Side-chain replacements in a minibinder for an ArsR-type helix-turn-helix protein

The target is an HTH arsR-type domain-containing protein from Bacilli: MTIKLLNIDDEKRARIFKALSEKKRIEIVRYLMERPQANSCGEIGRTLGMDKSNVTYHLKIMNDAELIHVVREGQNKKIHLVKDMFNAAVPGFLDSL

The starting binder has 63 residues: MSNRELAEEFVAAYFESDGSLSAREVAEAVYLLGPDSDDMSEEDFEEFMGFAKEIARAVFGDN

Structure prediction before any mutation:
Amino acid sequence: MTIKLLNIDDEKRARIFKALSEKKRIEIVRYLMERPQANSCGEIGRTLGMDKSNVTYHLKIMNDAELIHVVREGQNKKIHLVKDMFNAAVPGFLDSL
Amino acid sequence: MSNRELAEEFVAAYFESDGSLSAREVAEAVYLLGPDSDDMSEEDFEEFMGFAKEIARAVFGDN
């Protein structure tokens, strides 16, 4: 089994653990694992029972930790998990969900 | 809810930060992570973003 390392220093580890310390953000991780992508904060909010503005705050924290990737294509957004970052920083975490 | 009121709501979500975000960073986050075509028209989004930038400067500053 090969350890797949991104250059993760302790500052990045701290951001990742901060991002994962909130159960609502773990719910967002589960949501994104069950779909190829999400297209809006409204979609996530409706599914998880969260206000859209609060979803954007949580996504900001996850994005700062590089746990998600967000692409804006015109008026459309695509939100994806960065699975390689999870596997590097917290091996086994995604499989445990 | 008006575009200004909605912009206030989305910008206010960042009050929970530890105070490290600049007005520019908040506006960029609102642009990237906020409303899209499922929520409003392109014209409404442009108006919304105009208010969000104004509010972010007033609340978070550019000092």
């Amino acid at each position: 089994m090969t350890i797949k390392l991104l250059n993760i220093d302790d500052e990045k580890r701290a951001r990742i653990f901060k991002a994962l310390s909130e159960k609502k953000r773990i719910e967002i991780v589960r949501y994104l694992m069950e779909r190829p992508q999400a297209n809006s904060c409204g979609e996530i909010g409706r599914t998880l029972g969260m206000d859209k503005s609060n979803v954007t705050y949580h996504l900001k924290i996850m994005n700062d930790a590089e746990l998600i990737h967000v692409v804006r294509e015109g008026q459309n957004k695509k939100i994806h998990l960065v699975k390689d970052m999870f596997n590097a920083a917290v091996p086994g975490f995604l499989d445990s969900l | 809810m008006s575009n200004r009121e909605l912009a206030e709501e989305f910008v206010a979500a960042y009050f929970e930060s530890d105070g490290s975000l600049s007005a520019r960073e908040v506006a960029e986050a609102v642009y990237l992570l906020g409303p899209d075509s499922d929520d409003m028209s392109e014209e409404d989004f442009e108006e919304f973003m105009g208010f969000a930038k104004e509010i972010a400067r007033a609340v978070f500053g550019d000092n």

The site includes a helical stretch of the target from Lys52 to Asn63, strands carrying Val70, Arg72, Asn76 and Lys77, the loop residue Gln75, and a patch from Ser40 to Arg46. All complexes here are modeled, and all outcomes are predictions rather than measurements. Each step makes one replacement in the running best, initially the starting binder, and is judged against it.

1. Should I expect p.Leu33Gln to boost binding? No, a decline is predicted. Leu33, in the binder's second helix, rests against target Thr56, Leu59, Lys60 and Val70. With glutamine, the binder has no reliable placement on the target. A polar amide probably suits this largely nonpolar patch less well than leucine does, and Leu33 stays.

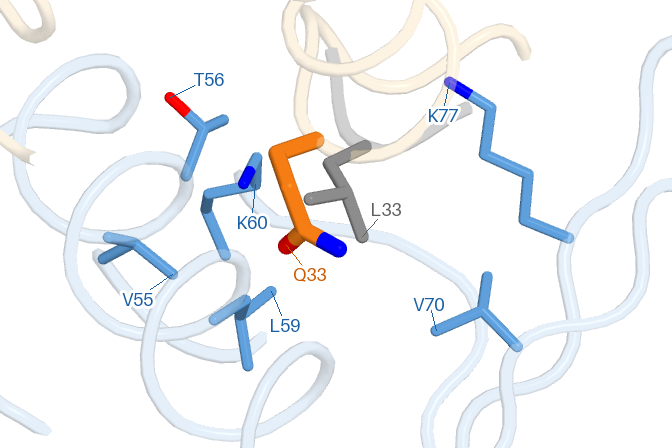
The p.Leu33Gln variant laid onto the earlier pose near target Thr56, Leu59, Lys60 and Val70, with the old side chain gray, the new one orange and target residues blue. Here and below, any dashes link polar atoms that lie close in one sampled model; the text follows the consensus of the predictions, so the two can differ.

2. Is p.Pro35Lys harmful or helpful? Very harmful, according to the prediction. Binder Pro35 lies in the loop after the second helix, where its backbone hydrogen-bonds to target Lys77. The variant cannot be docked with confidence. Lysine may both loosen a loop that proline restrains and bring a positive charge too near Lys77.

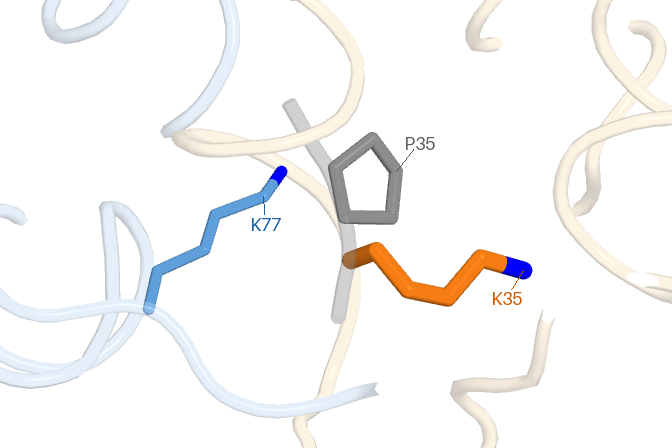
The p.Pro35Lys variant laid onto the earlier pose, beside target Lys77.

3. Would the p.Phe45Asp variant be a stronger or a weaker candidate for binding the target? Much weaker, the model suggests. Phe45, in the binder's third helix, lies against target Arg72. Aspartate could in principle pair with arginine, but no convincing complex forms. Trading a broad ring for a short, charged group may disturb the interface or the binder's own packing.

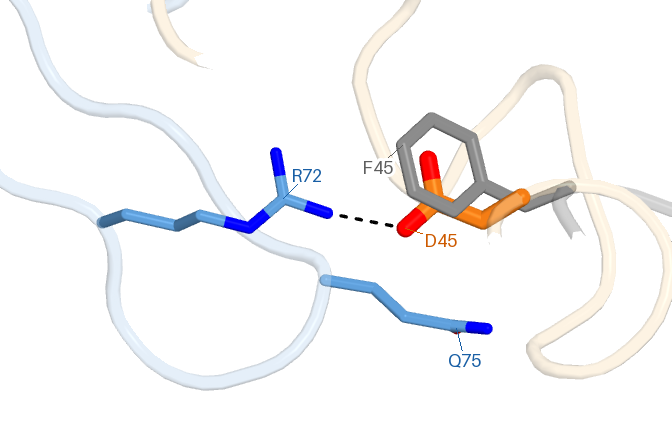
Binder p.Phe45Asp with target Arg72 and Gln75.

4. Might you tell me whether p.Asp39His makes this a weaker binder? Not weaker, just about equivalent in the prediction. Binder loop residue Asp39 forms a salt bridge with target Lys52, whereas histidine finds no lasting partner. New hydrogen bonds from binder Asp36 to the backbone of target Cys41 and Gly42 may offset this and other losses. The running best keeps Asp39.

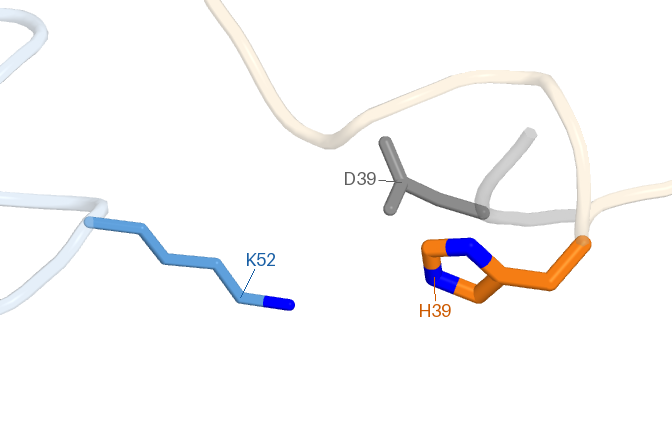
Binder p.Asp39His near target Lys52, with the old binder laid onto the new pose.

5. Does p.Phe10Ala weaken or strengthen binding to the target? It weakens predicted binding. Phe10, in the binder's first helix, meets target Cys41, Lys52, Ser53 and Thr56. With alanine the binding arrangement becomes uncertain, perhaps because a methyl group cannot cover that surface and nothing makes up for it.

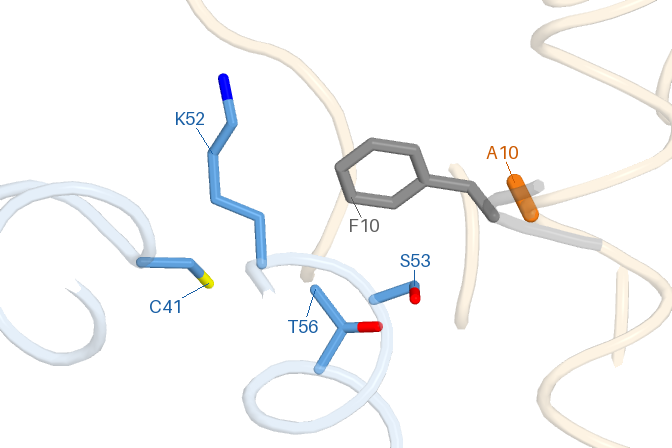
Binder p.Phe10Ala with target Cys41, Lys52, Ser53 and Thr56.

6. Should I expect p.Phe10Asp to boost binding? No, expect little change. Aspartate gives up the ring's contacts and holds none of its own, but binder Asp18 now meets target Tyr57, binder Leu33 meets target Cys41, and the backbone of binder Pro35 bonds to target Arg72. This rearrangement may compensate, so losing the ring cannot fully explain the alanine result. Phe10 stays.

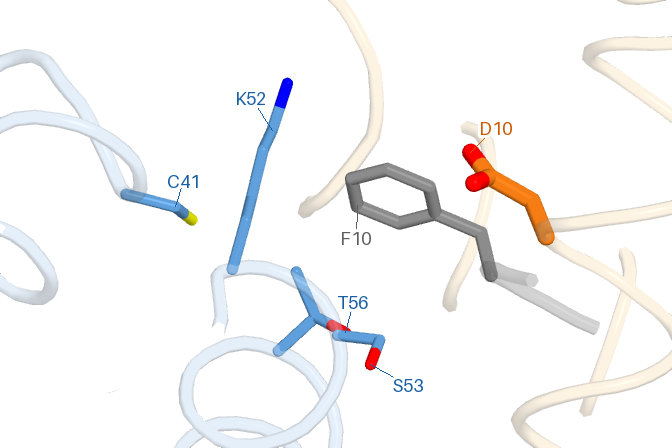
Binder p.Phe10Asp with target Cys41, Lys52, Ser53 and Thr56.

7. Is p.Phe45Ser harmful or helpful? Neither, as modeled. Serine loses the ring's contact with target Arg72 and only grazes target Gln75, while binder Tyr14 gains hydrogen bonds and packing with target Thr56. Since the ring can go, the penalty in step 3 probably reflects something particular to aspartate, such as its charge. Phe45 is retained.

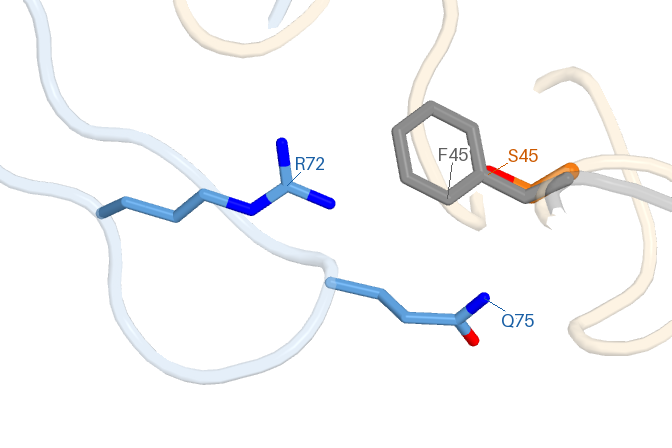
Binder p.Phe45Ser with target Arg72 and Gln75.

8. Would the p.Tyr14His variant be a stronger or a weaker candidate? Weaker, by prediction. Tyr14, in the binder's first helix, nestles against target Tyr57 and Lys60, and the histidine variant has no dependable placement. A smaller, more polar ring is plausibly a poorer match for an aromatic neighbor and the hydrocarbon stem of a lysine.

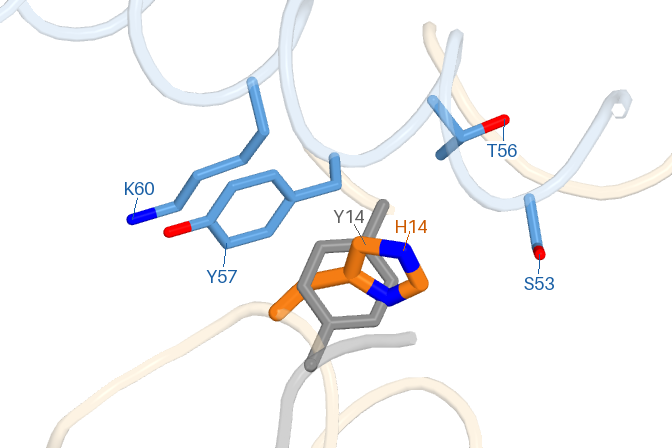
Binder p.Tyr14His with target Ser53, Thr56, Tyr57 and Lys60.

9. Could you tell me whether p.Asp39Lys makes this a weaker binder? Yes, it is predicted to be far weaker. The acid that pairs with target Lys52 becomes a positive residue, and no well-defined complex results. Histidine loses the same salt bridge at no clear cost, so charge repulsion is the likelier cause.

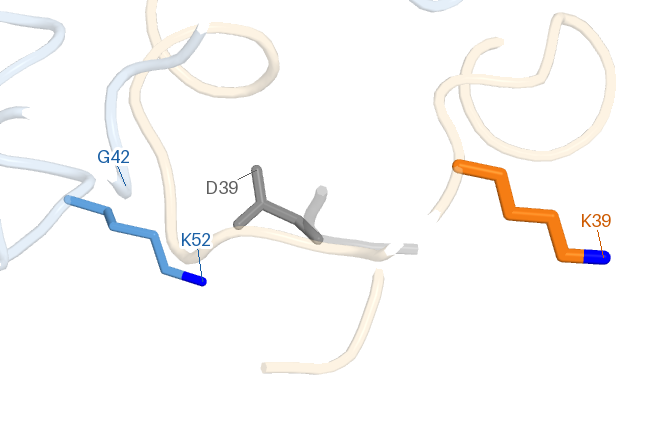
The p.Asp39Lys variant laid onto the earlier pose, near target Gly42 and Lys52.

10. Does p.Pro35Gly weaken or strengthen binding? It greatly weakens it in the model. Glycine could in principle keep proline's backbone hydrogen bond to target Lys77, yet the binder's position becomes uncertain. Because uncharged glycine and charged lysine both fare so poorly, the loop's shape probably depends on proline's rigidity.

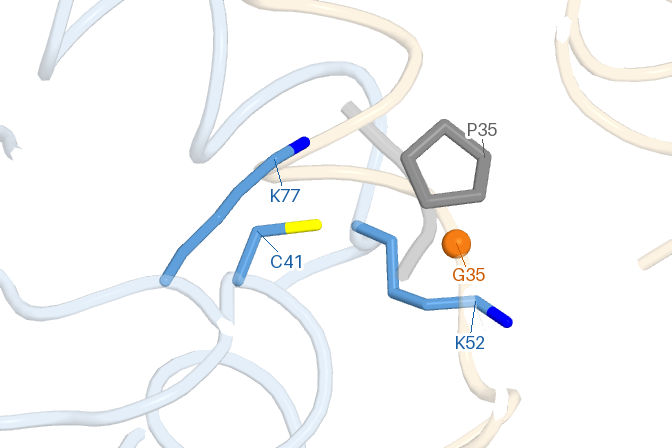
The p.Pro35Gly variant laid onto the earlier pose, near target Cys41, Lys52 and Lys77.

11. Should I expect p.Ser17Asn to boost binding? Yes, a boost is predicted. Ser17, in the binder's first helix, only brushes target Tyr57. Asparagine lies against that ring and hydrogen-bonds to target Asn54, presumably thanks to its longer reach. Binder Tyr14 also bonds to target Thr56, and binder Glu25 pairs with target Lys60, though some contacts elsewhere lapse. This variant becomes the running best.

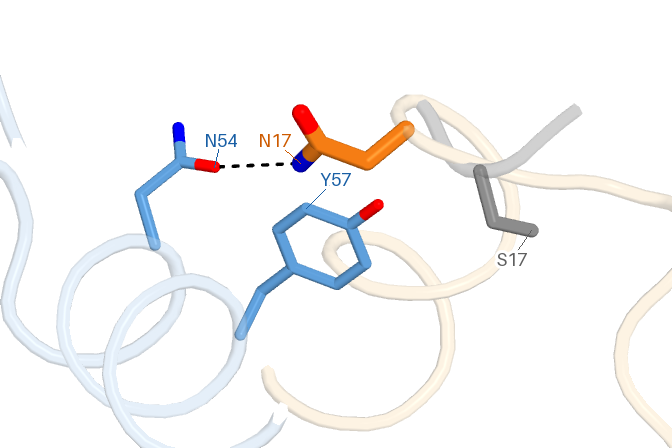
Binder p.Ser17Asn near target Asn54 and Tyr57, with the old binder laid onto the new pose.

12. Is p.Leu21Ile harmful or helpful? Harmful, the prediction says. Leu21, in the loop between the binder's first two helices, now just skims target Tyr57 and Lys60. Isoleucine settles against Lys60, while binder Tyr14 loses a hydrogen bond to target Thr56. The contacts do not clearly explain the decline; branching next to the backbone may strain the loop.

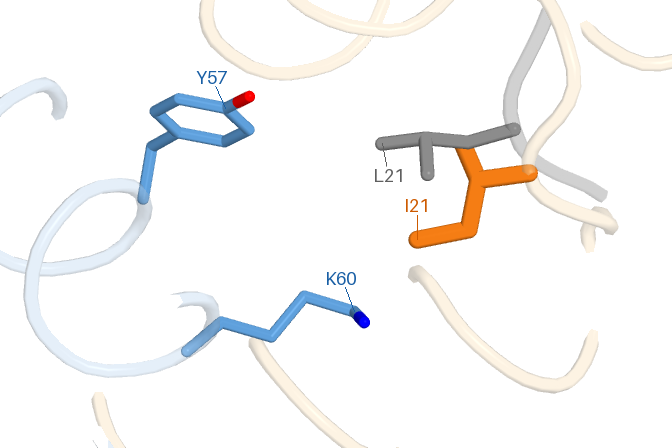
Binder p.Leu21Ile with target Tyr57 and Lys60.

13. Would the p.Asp38Glu variant be a stronger or a weaker candidate? Stronger, it seems from the model. Binder loop residue Asp38 has no consistent partner, but glutamate hydrogen-bonds to target Ser40 and forms a salt bridge with target Arg46. The charge is unchanged, so the extra methylene probably brings the acid within reach. Glu38 joins Asn17 in the running best.

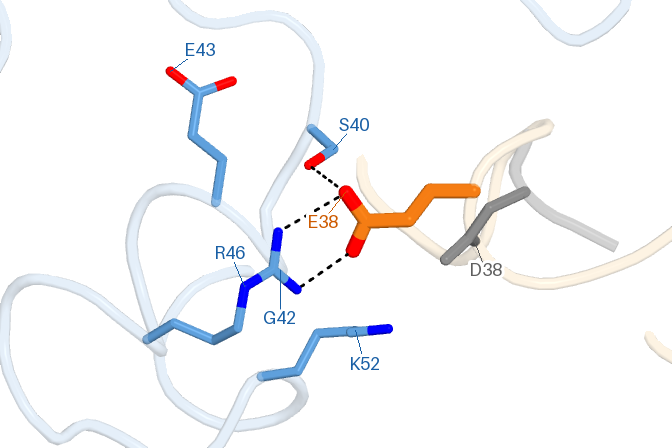
Binder p.Asp38Glu with target Ser40, Glu43 and Arg46.

14. I wonder, does p.Tyr14Phe make this a weaker binder? Not weaker; it is predicted to be stronger, in fact. Removing the hydroxyl ends the hydrogen bonds to target Thr56, but the ring still sits against target Thr56, Tyr57 and Lys60. Binder Tyr31 and Leu32 gain backbone bonds to target Lys77 as binder Leu33 loses its own, and binder Asn17 loses its bond to target Asn54. A plain nonpolar ring may let the binder seat itself better. Phe14 is carried forward.

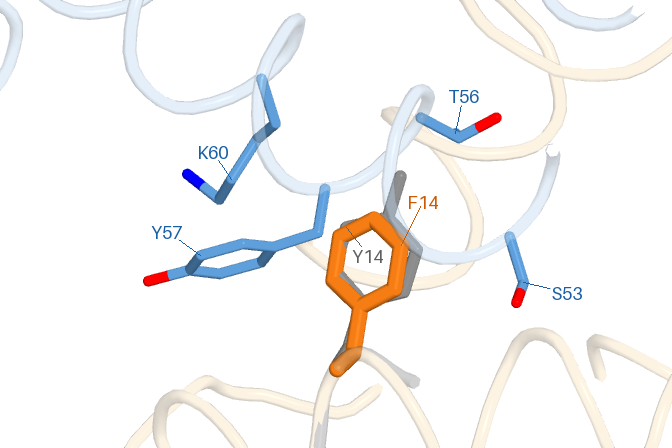
Binder p.Tyr14Phe with target Ser53, Thr56, Tyr57 and Lys60.

15. Does p.Phe14Trp weaken or strengthen binding? It sharply weakens computed binding. Tryptophan touches the same target residues as phenylalanine: Thr56, Tyr57 and Lys60. Despite some gains elsewhere, binder Glu25 loses its salt bridge to target Lys60, and binder Tyr31 its backbone bond to target Lys77. The larger ring may displace the binder, though the contacts hardly explain so steep a fall.

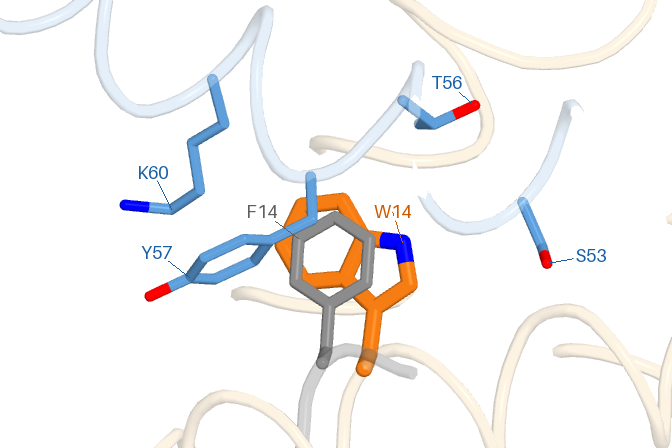
Binder p.Phe14Trp with target Ser53, Thr56, Tyr57 and Lys60.

16. Should I expect p.Asp39Lys to boost binding in the present running best? No, expect a decline. Binder Asp39 now makes only glancing contact with target Ser40, Cys41, Gly42, Arg46 and Lys52. Lysine puts its positive charge close to Arg46. As in step 9, repulsion is a plausible cause, this time with no firm salt bridge to lose.

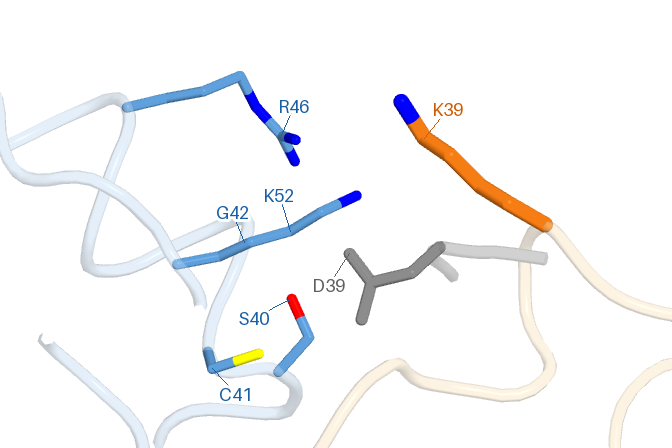
Binder p.Asp39Lys with target Ser40, Cys41, Gly42, Arg46 and Lys52.

17. Is p.Ala29Leu harmful or helpful? Harmful, as computed. Ala29, in the binder's second helix, touches target Lys60, and so does leucine. Some contacts appear elsewhere, but binder Glu25 no longer pairs with that lysine, and binder Leu32 loses its backbone bond to target Lys77. The added bulk may crowd Lys60.

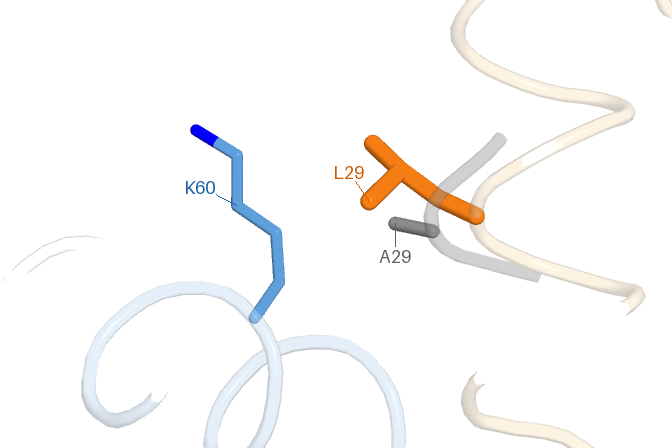
Binder p.Ala29Leu with target Lys60.

18. Would the p.Leu33Tyr variant be a stronger or a weaker candidate? Weaker, the model indicates. Binder Leu33 now rests on target Leu59 and Lys60. Tyrosine keeps these, adds target Thr56, Asn63 and Val70, and forms hydrogen bonds with Thr56 and Asn63. The richer contacts do not explain the result. Together with step 1, it suggests a preference for a medium-sized, nonpolar side chain.

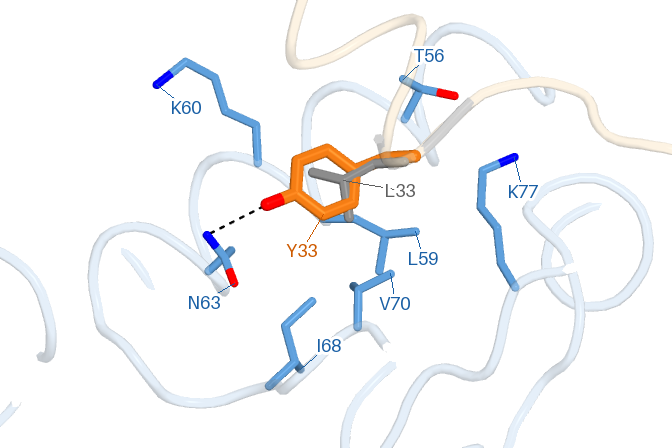
Binder p.Leu33Tyr with target Thr56, Leu59, Lys60, Asn63 and Val70.

19. Might p.Glu42Leu make this a weaker binder? Not weaker, just roughly equivalent in predicted binding. Glu42, in the binder's third helix, scarcely reaches target Gln75, and leucine makes no persistent contact. The position appears peripheral to the interface, and Glu42 stays.

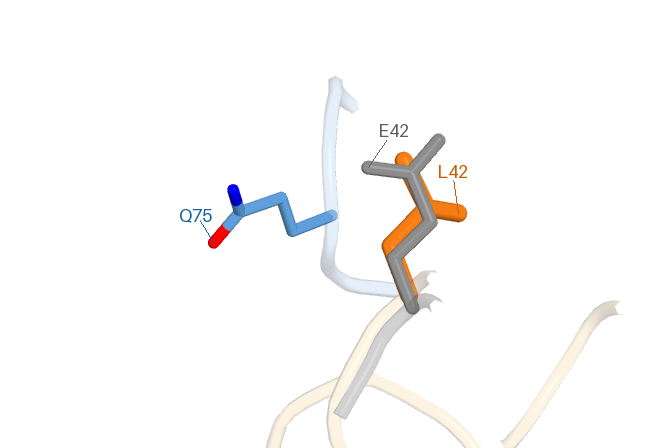
Binder p.Glu42Leu with target Gln75.

The best design overall is p.Tyr14Phe + p.Ser17Asn + p.Asp38Glu, which ranks far above the start and has a confidently predicted interface: MSNRELAEEFVAAFFENDGSLSAREVAEAVYLLGPDSEDMSEEDFEEFMGFAKEIARAVFGDN

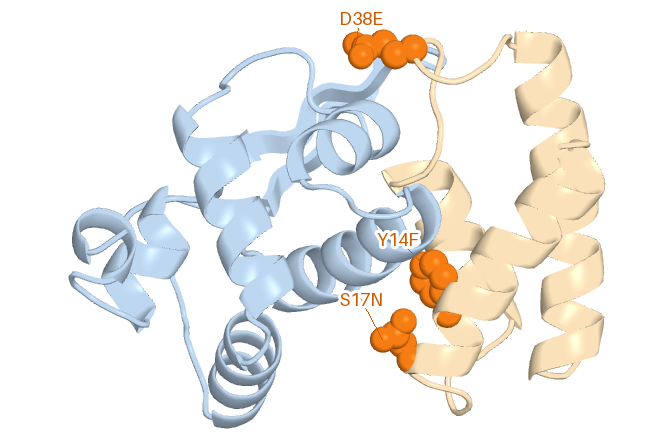
The whole final complex, with the target pale blue, the binder pale orange and the side chains that differ from the start as orange spheres.

Against the target's Lys52 to Lys60 stretch, the predictions favor nonpolar side chains of closely matched size. Binder position 14 does best with phenylalanine, ahead of tyrosine, while histidine and especially tryptophan are disfavored. Leucine is preferred at binder positions 21 and 33, and alanine at 29, around the target Lys60 that binder Glu25 pairs with. At 17, asparagine beats serine and keeps its contact with target Tyr57, although its hydrogen bond does not persist. Binder Phe10 also covers this stretch; aspartate is tolerated there, but alanine is not.

Toward the target's strands, the predictions favor backbone hydrogen bonds from binder Tyr31, Leu32 and Gly34 to target Lys77, followed by a loop that keeps Pro35. Binder position 38 favors glutamate, which still reaches target Ser40 in the final design, though it no longer pairs with target Arg46 and lies near the like-charged target Glu43. Binder position 39 accepts aspartate or histidine, 42 accepts leucine, and 45 accepts serine. The changes the predictions most discourage are loss of proline at 35, lysine at 39, aspartate at 45 and an oversized ring at 14.